# Side-chain substitutions in an antibody Fv directed at archaeal Rpo11

A surface that mixes exposed hydrocarbon with charges of both signs poses a difficult chemical problem: a binder must cover the nonpolar parts while compensating any charge it strips of water. The site considered here, formed largely by a helix and the N-terminal strand of the archaeal DNA-directed RNA polymerase subunit Rpo11, is such a surface. All structures and binding outcomes below came from prediction, and none was measured.

Target: MELNIIKEEKDMLQVELVGETHTLANILKEELYEDPKVKGAAYVKEDSLTSNPRIVIRTSGKKPMTALKDAAKRIQKQTDDFVSKFERAN

Starting Fv: VH: EVQLVESGGGLVQPGGSLRLSCAASGFSISVSAIHWVRQAPGKGLEWVASINGLLDKISYADSVKGRFTISADTSKNTAYLQMNSLRAEDTAVYYCARLRIPLFFPGSGFSFDYWGQGTLVTVSS VL: DIQMTQSPSSLSASVGDRVTITCRASQSISNYLAWYQQKPGSAPSLLIYSASSLQSGVPSRFSGSRSGTDFTLTISSLQPEDFATYYCQQGNRSYPITFGQGTKVEIK

Backbone model:
Amino acid sequence: MELNIIKEEKDMLQVELVGETHTLANILKEELYEDPKVKGAAYVKEDSLTSNPRIVIRTSGKKPMTALKDAAKRIQKQTDDFVSKFERAN
Amino acid sequence: EVQLVESGGGLVQPGGSLRLSCAASGFSISVSAIHWVRQAPGKGLEWVASINGLLDKISYADSVKGRFTISADTSKNTAYLQMNSLRAEDTAVYYCARLRIPLFFPGSGFSFDYWGQGTLVTVSS
Amino acid sequence: DIQMTQSPSSLSASVGDRVTITCRASQSISNYLAWYQQKPGSAPSLLIYSASSLQSGVPSRFSGSRSGTDFTLTISSLQPEDFATYYCQQGNRSYPITFGQGTKVEIK
Repeated sequence: MELNIIKEEKDMLQVELVGETHTLANILKEELYEDPKVKGAAYVKEDSLTSNPRIVIRTSGKKPMTALKDAAKRIQKQTDDFVSKFERAN
Repeated sequence: EVQLVESGGGLVQPGGSLRLSCAASGFSISVSAIHWVRQAPGKGLEWVASINGLLDKISYADSVKGRFTISADTSKNTAYLQMNSLRAEDTAVYYCARLRIPLFFPGSGFSFDYWGQGTLVTVSS
Repeated sequence: DIQMTQSPSSLSASVGDRVTITCRASQSISNYLAWYQQKPGSAPSLLIYSASSLQSGVPSRFSGSRSGTDFTLTISSLQPEDFATYYCQQGNRSYPITFGQGTKVEIK
């Protein structure tokens, strides 16, 4: 997953998602909704389905970049926990 | 266009120090993972260190722990490798490389989709 | 640490030949295996990720496969630009990241 910072403001972050990252981008977007300080996390499409999707993250009481990184850390922990449980069950 | 450019290599005596730079363009290192991989003359590839800006994680190979420090300056979109207490066996071309996906999860692993041109570090009396 | 044993260490081949290179992991790494090409004086470039997925811009004559802990890179019809050194790399979720020792493909 390639993440490009398009615009960064006090309470808004726009990132572009590049390559075969659409599945990861959707996982990231859904995880962002779990943070009560995230007020919006939405795809913004510029024109066609061939353009890279962008996520606009809006926050209150937390920097949007911090919210993005917190969501990524939760995804990584969930993945690590899943792998650990799978290894034990075998 | 994604690009990585290393600099800061040179000749240094054993016990000396150097700082390498990895200037990135076409992507943001604040949400990416940058790795240093070295190659001794005529030898294979050896992973050295990583900084993951998305996860705020840093890792080192055992051979460099306590001597090398990886860092990043997001305002300059540049990663650094501070190399102290250099030894002859640290002689290598040092590449910086970008992790294709800065997360690990089922269906994705660690691979490097972009590499810089490398910078030569020679540690010799 | 996960050791990657790559074979052969070198081979000679002619343009048009089918070339296979193998890499064995010392433990299960699922499909988390990458292949790189490195030409003299240049950085490595990614060919294959996730054992069999072709990186964008890489010619379709390159392919990768997995059988347990054994991985194969195949060049179906060797071209002049394919004379290089090839490395496998395990990308399992733990550090250190490790590479095979390389396979040099030379002109016969």

Residues were numbered sequentially along each chain, not by an antibody convention. In the starting model, heavy CDR-H2 lay against the target helix around Lys69 to Gln76, CDR-H1 approached the strand, and CDR-H3 stretched from target Met1 to Thr79. A script chose the substitutions, and each step was compared with the current lead, initially the starting Fv.

## Step 1. Heavy Asp56Ala/Phe104His

The Asp56Ala/Phe104His variant's predicted affinity was far lower than that of the current lead. Heavy Asp56 in CDR-H2 had formed salt bridges to target Lys69 and Lys73, while heavy Phe104 in CDR-H3 had touched target Thr79 and hydrogen-bonded through its backbone to Gln76. The variant could not be placed reliably. Losing the carboxylate was a plausible cause, although the more polar ring may have contributed.

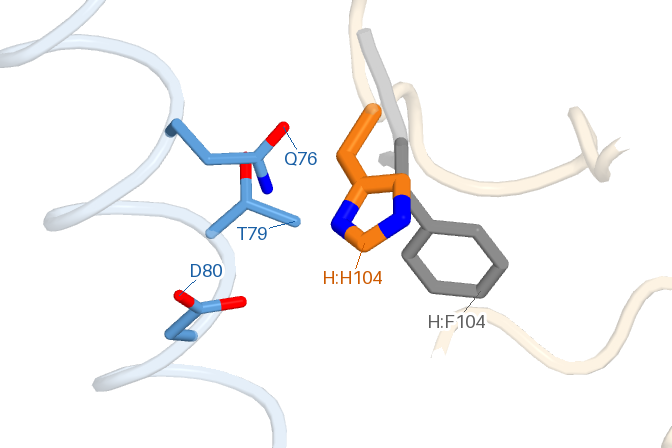
Heavy Phe104His overlaid on the earlier pose near target Gln76, Thr79 and Asp80, with the old side chain gray, the new one orange and target residues blue. In every panel, a dashed line is a polar contact in that particular model; the text follows the consensus of the predictions, so the two can differ.

## Step 2. Heavy Gly53Tyr/Arg98Lys

Gly53Tyr/Arg98Lys was expected to bind about as well as the current lead, which was retained. Heavy Tyr53 only grazed target Lys69, and the backbone hydrogen bonds to that lysine from heavy positions 30 and 53 disappeared. Heavy Lys98 in CDR-H3 lacked arginine's salt bridge to target Glu2 but hydrogen-bonded to the Met1 backbone. Heavy Leu54 shifted from target Leu3 to Lys69, and heavy Asp113 came near the like-charged Glu2. Gains and losses apparently balanced.

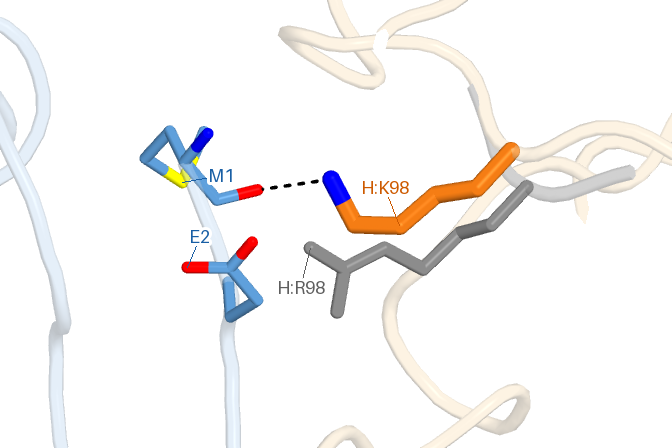
Heavy Arg98Lys with target Met1 and Glu2.

## Step 3. Heavy Arg98Ser/Pro102Lys

For Arg98Ser/Pro102Lys, predicted affinity was severely compromised, and no dependable complex emerged. Serine could not replace the charge of heavy Arg98 opposite target Glu2. Heavy Pro102 had scarcely reached target Met1, but its ring may have held CDR-H3 in shape. Either loss could have been responsible.

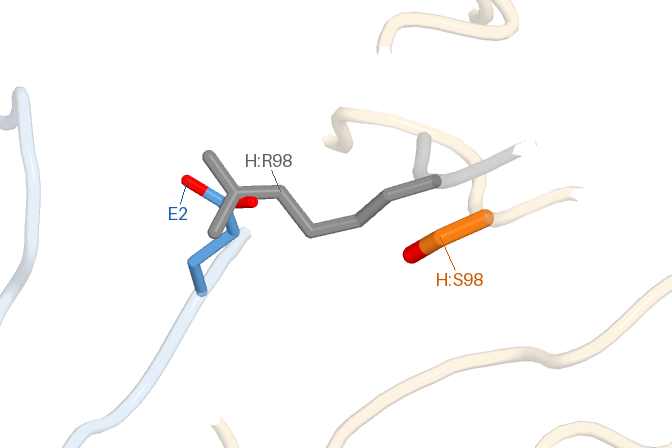
Heavy Arg98Ser with target Glu2.

## Step 4. Heavy Ser30Glu/Asp56Glu

Ser30Glu/Asp56Glu improved modelled target engagement and became the current lead. In CDR-H1, heavy Ser30 had offered target Lys69 a backbone hydrogen bond; glutamate instead formed a salt bridge and lay against Met65 and Lys69, despite the nearby target Glu8. Heavy Glu56 kept the salt bridges to Lys69 and Lys73 and added packing against Lys69. Long acidic side chains probably suited these lysines by meeting both their charged tips and their hydrocarbon stems, though the individual contributions were unresolved.

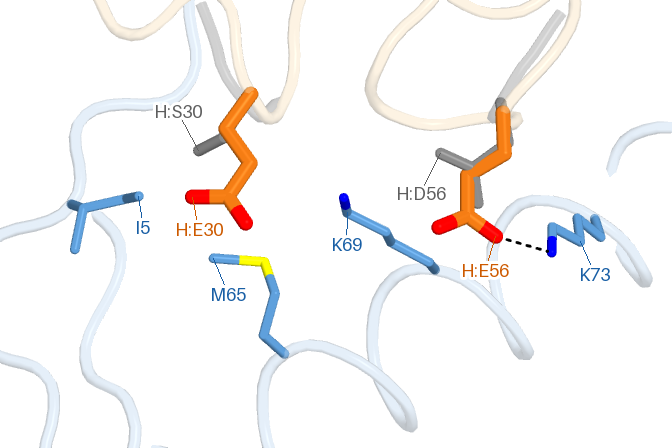
Heavy Ser30Glu and Asp56Glu with target Ile5, Met65, Lys69 and Lys73.

## Step 5. Heavy Ser28Leu/Glu56Tyr

With Ser28Leu/Glu56Tyr applied, predicted binding was reduced. Heavy Leu28 touched target Ile5, as serine had. Heavy Tyr56 still rested on target Lys69 but lost the salt bridges and the contact with Lys73, and the heavy Gly53 hydrogen bond also vanished. Aromatic packing seemed a poor exchange for charge pairing.

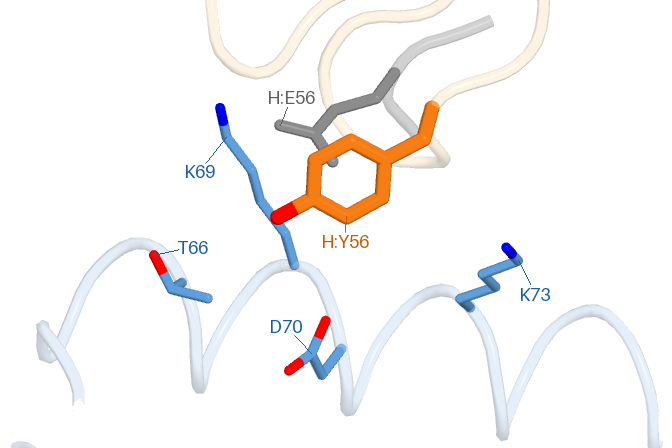
Heavy Glu56Tyr with target Thr66, Lys69, Asp70 and Lys73.

## Step 6. Heavy Leu54Asp/Asp113Lys

The computed affinity of Leu54Asp/Asp113Lys fell far below that of the current lead, and its binding position was uncertain. Heavy Leu54 had covered target Leu3 and Ala72, a nonpolar patch where a carboxylate would be costly to bury. Heavy Asp113 had no persistent target contact, but reversing its charge could have disturbed the base of CDR-H3.

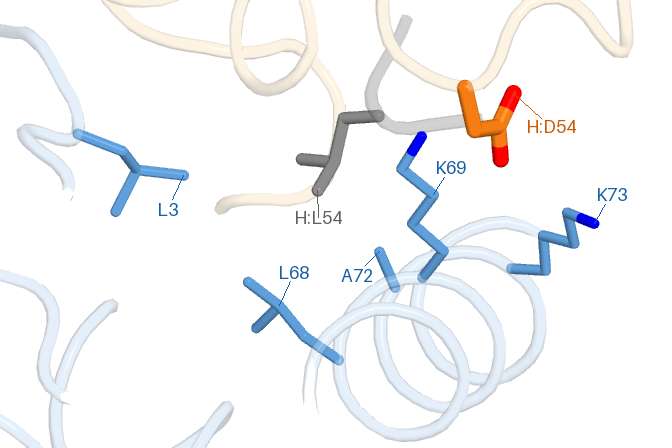
Heavy Leu54Asp overlaid on the earlier pose with target Leu3, Leu68, Lys69, Ala72 and Lys73.

## Step 7. Heavy Glu56Arg/Ile101Tyr

Glu56Arg/Ile101Tyr was expected to bind much less tightly, and no reliable pose was obtained. Arginine put a positive charge where heavy Glu56 had paired with target Lys69 and Lys73, making repulsion likely. Tyrosine also added bulk where heavy Ile101 in CDR-H3 had met target Met1.

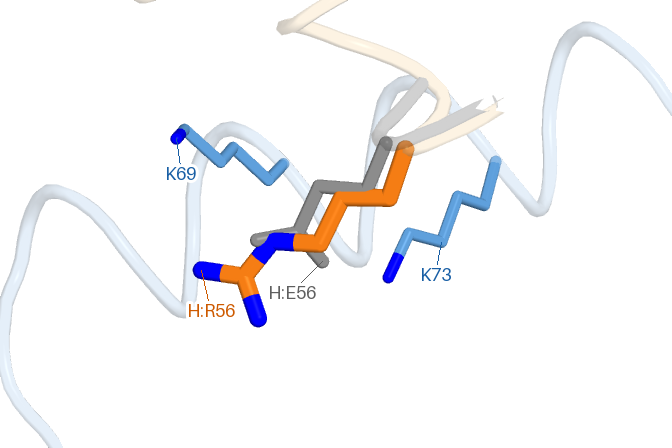
Heavy Glu56Arg overlaid on the earlier pose with target Lys69 and Lys73.

## Step 8. Heavy Leu54Lys/Phe105Tyr

Leu54Lys/Phe105Tyr sharply compromised predicted affinity, leaving the interface undefined. Heavy Leu54, on target Leu3 and Ala72, gave way to a charged residue, and heavy Phe105, on target Leu24, acquired a hydroxyl. Both changes brought polarity to nonpolar contacts. Together with step 6, this suggested that position 54 tolerated neither charge, although neither had been tested alone.

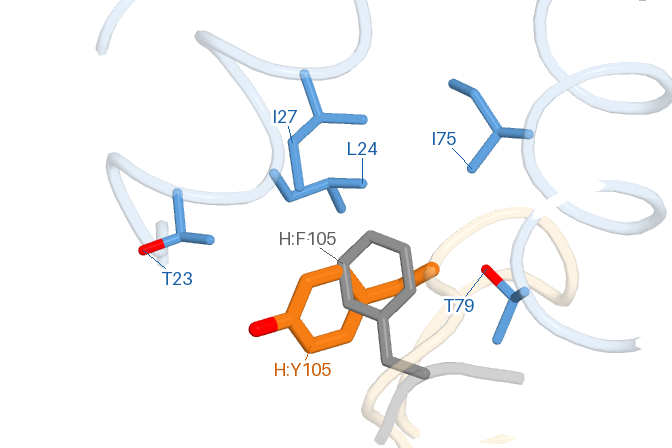
Heavy Phe105Tyr overlaid on the earlier pose with target Thr23, Leu24, Ile27, Ile75 and Thr79.

## Step 9. Heavy Ile101Thr

Ile101Thr improved predicted engagement and was carried forward. The smaller, still β-branched threonine kept the contact with target Met1, while heavy Val31 gained packing against target Ile5 and heavy Leu54 against Lys69. Reduced bulk may have let the neighbouring loops settle closer, since the local contact alone did not explain the gain.

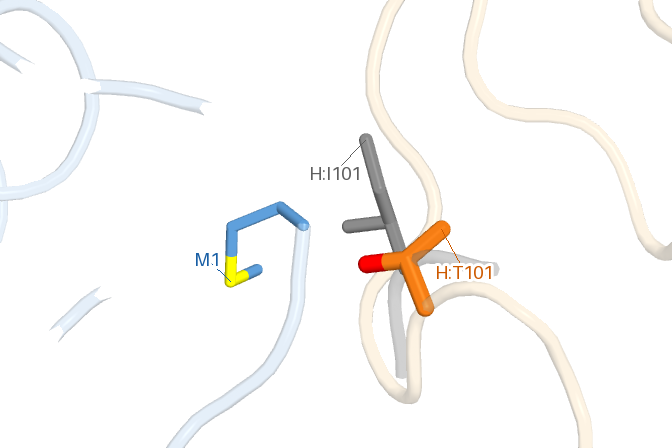
Heavy Ile101Thr with target Met1.

## Step 10. Heavy Arg98Ser/Pro102Leu

With Arg98Ser/Pro102Leu applied, modelled binding was greatly reduced, and the Fv had no well-defined placement. As in step 3, the charge facing target Glu2 was removed along with the proline beside Met1. A nonpolar residue at heavy position 102 thus did not rescue the combination, and the two losses remained confounded.

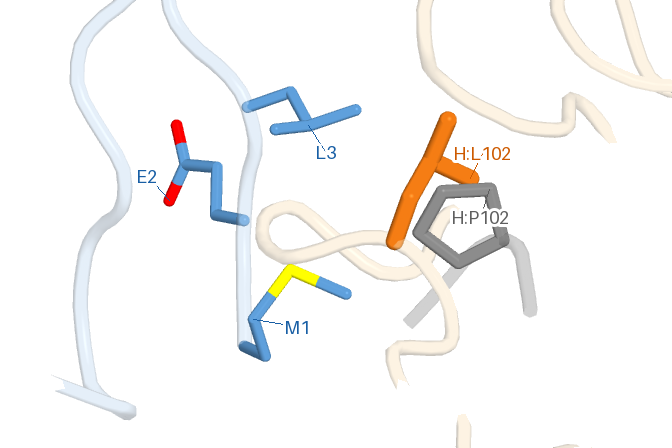
Heavy Pro102Leu overlaid on the earlier pose with target Met1, Glu2 and Leu3.

## Step 11. Heavy Gly53Leu/light Arg93Lys

This variant's predicted affinity was far lower than the current lead's. Heavy Gly53 had hydrogen-bonded to target Lys69, and light Arg93 in CDR-L3 had formed a salt bridge to target Asp80. Neither replacement maintained contact with the target, and heavy Glu56 lost its salt bridge to Lys69. Changes at opposite ends of the interface may have unseated the Fv.

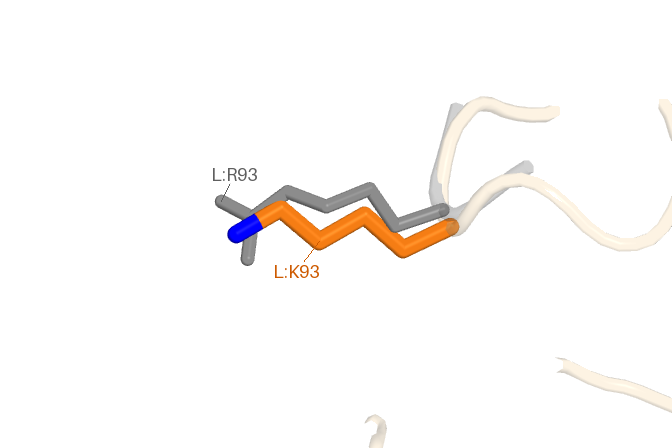
Light Arg93Lys, with the earlier binder overlaid on the new pose.

## Step 12. Heavy Glu30Leu/Leu55Tyr

Glu30Leu/Leu55Tyr was expected to bind much more weakly and yielded no trustworthy pose. Leucine removed the charge that heavy Glu30 had presented to target Lys69. Tyrosine may also have been too large for the place that heavy Leu55 had occupied against target Ala72, Lys73 and Gln76.

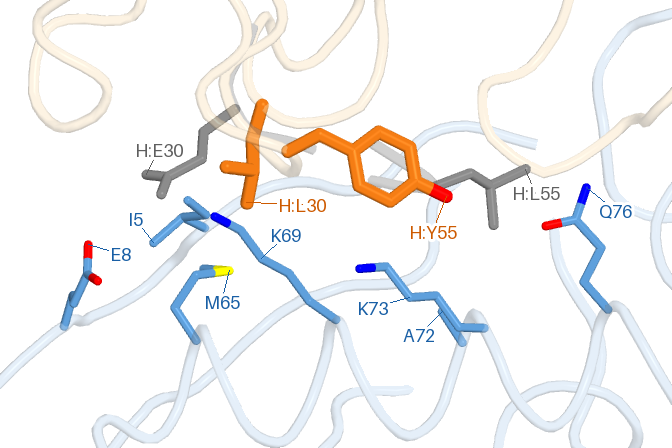
Heavy Glu30Leu and Leu55Tyr with target Ile5, Glu8, Met65, Lys69, Ala72, Lys73 and Gln76.

## Step 13. Heavy Arg98Lys

Arg98Lys alone compromised predicted affinity. Lysine preserved the packing and salt bridge with target Glu2, but heavy Asp113 again came close to that glutamate. Arginine's broader guanidinium may have screened the two acids better. The unchanged outcome in step 2 had involved a different lead and an accompanying substitution, either of which could have masked this cost.

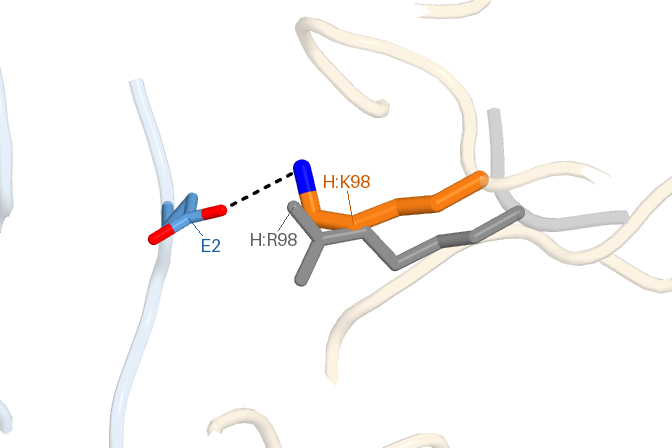
Heavy Arg98Lys with target Glu2.

## Step 14. Heavy Phe27Met/Gly53Leu

Phe27Met/Gly53Leu reduced modelled engagement. Heavy Phe27 in CDR-H1 had brushed target Glu2 and Asn4, whereas methionine brushed only Asn4. Heavy Leu53 kept the backbone hydrogen bond to target Lys69, and heavy Leu54 reached Leu68, but the heavy Glu56 salt bridge to Lys69 was lost, as in step 11. Leucine may have displaced CDR-H2, although the tyrosine in step 2 argued against a simple size limit.

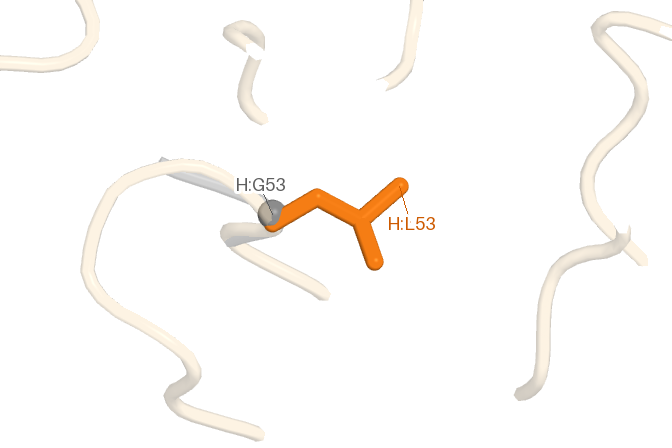
Close-up of heavy Gly53Leu.

## Step 15. Heavy Gly26Ala/Phe104Leu

With Gly26Ala/Phe104Leu applied, predicted binding was enhanced, and the variant became the current lead. Heavy Ala26 in CDR-H1 remained at the fringe of target Glu2, and heavy Leu104 retained the backbone hydrogen bond to Gln76, which evidently needed no aromatic ring. Light Tyr32 gained a hydrogen bond to target Glu87. The unchanged local contacts did not reveal which substitution helped.

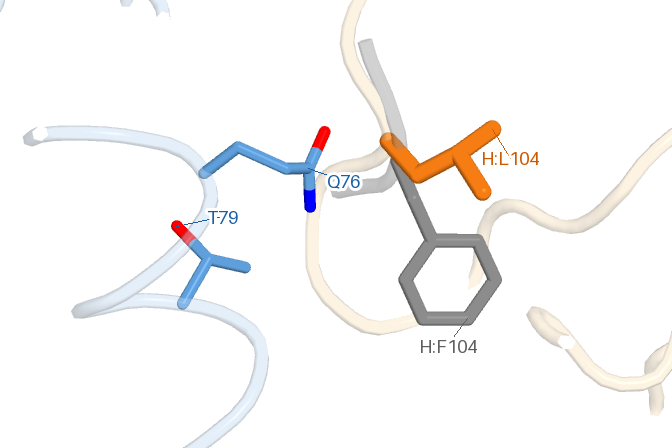
Heavy Phe104Leu with target Gln76 and Thr79.

## Step 16. Heavy Leu54Asn

The computed affinity of Leu54Asn was far lower, and the complex could not be modelled with confidence. Asparagine is neutral and close to leucine in size, so this isolated change pointed to polarity as the problem at target Leu3 and Ala72. That reading also fitted the aspartate and lysine variants.

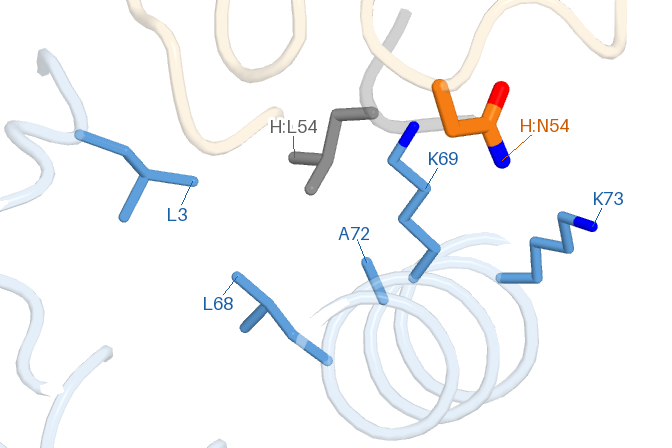
Heavy Leu54Asn overlaid on the earlier pose with target Leu3, Leu68, Lys69, Ala72 and Lys73.

## Step 17. Light Arg93Lys/Ile97Ala

Arg93Lys/Ile97Ala was expected to bind less tightly than the current lead. Light Lys93 kept a salt bridge to target Asp80 but lacked arginine's packing against Val83. The contacts of light Tyr32 with target Glu87 and heavy Pro102 with Met1 also weakened or disappeared. Light position 97 had no lasting target contact in either form, so any effect there was probably indirect.

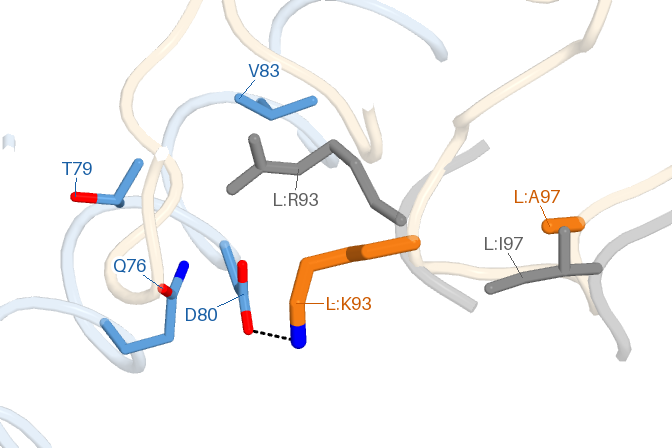
Light Arg93Lys and Ile97Ala with target Gln76, Thr79, Asp80 and Val83.

## The resulting design and the preferences of the site

The best design was that of step 15, carrying heavy Gly26Ala/Ser30Glu/Asp56Glu/Ile101Thr/Phe104Leu. Its interface was modelled with confidence, and its predicted binding was far better than that of the starting Fv.

Final Fv: VH: EVQLVESGGGLVQPGGSLRLSCAASAFSIEVSAIHWVRQAPGKGLEWVASINGLLEKISYADSVKGRFTISADTSKNTAYLQMNSLRAEDTAVYYCARLRTPLLFPGSGFSFDYWGQGTLVTVSS VL: DIQMTQSPSSLSASVGDRVTITCRASQSISNYLAWYQQKPGSAPSLLIYSASSLQSGVPSRFSGSRSGTDFTLTISSLQPEDFATYYCQQGNRSYPITFGQGTKVEIK

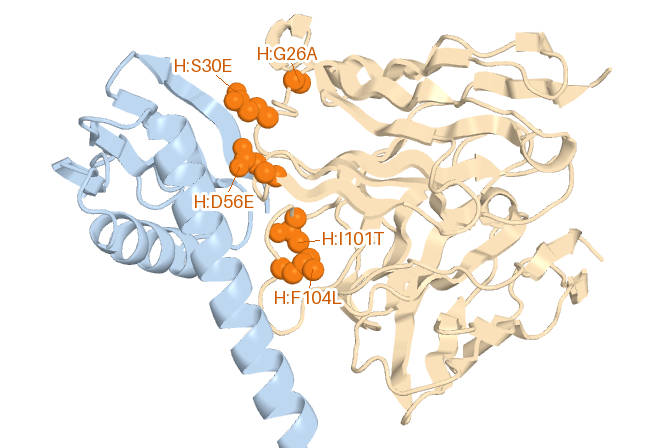
The final complex, with the target pale blue, the binder pale orange and side chains differing from the start as orange spheres.

The predictions favored a nonpolar core bordered by matched charges. The clearest preference was for leucine at heavy position 54, over target Leu3 and Ala72. Heavy Val31, Leu55, Leu103, Phe105 and Pro106 extended this nonpolar surface from target Ile5 to Val83. Glutamates were favored at heavy positions 30 and 56, finally pairing with target Lys69 and Lys73, respectively. Arginine was preferred at heavy position 98, facing target Glu2, and less certainly at light position 93, facing Asp80. Compact threonine suited heavy position 101 beside target Met1, while the backbones of heavy Gly53, Arg100 and Leu104 supplied hydrogen bonds.

The predictions argued against polar or charged residues at heavy position 54 and against exchanging heavy Arg98 for lysine. On the weaker evidence of paired substitutions, they also disfavored removing the acids at heavy positions 30 and 56, placing leucine at 53, or giving up Arg98 and Pro102 together.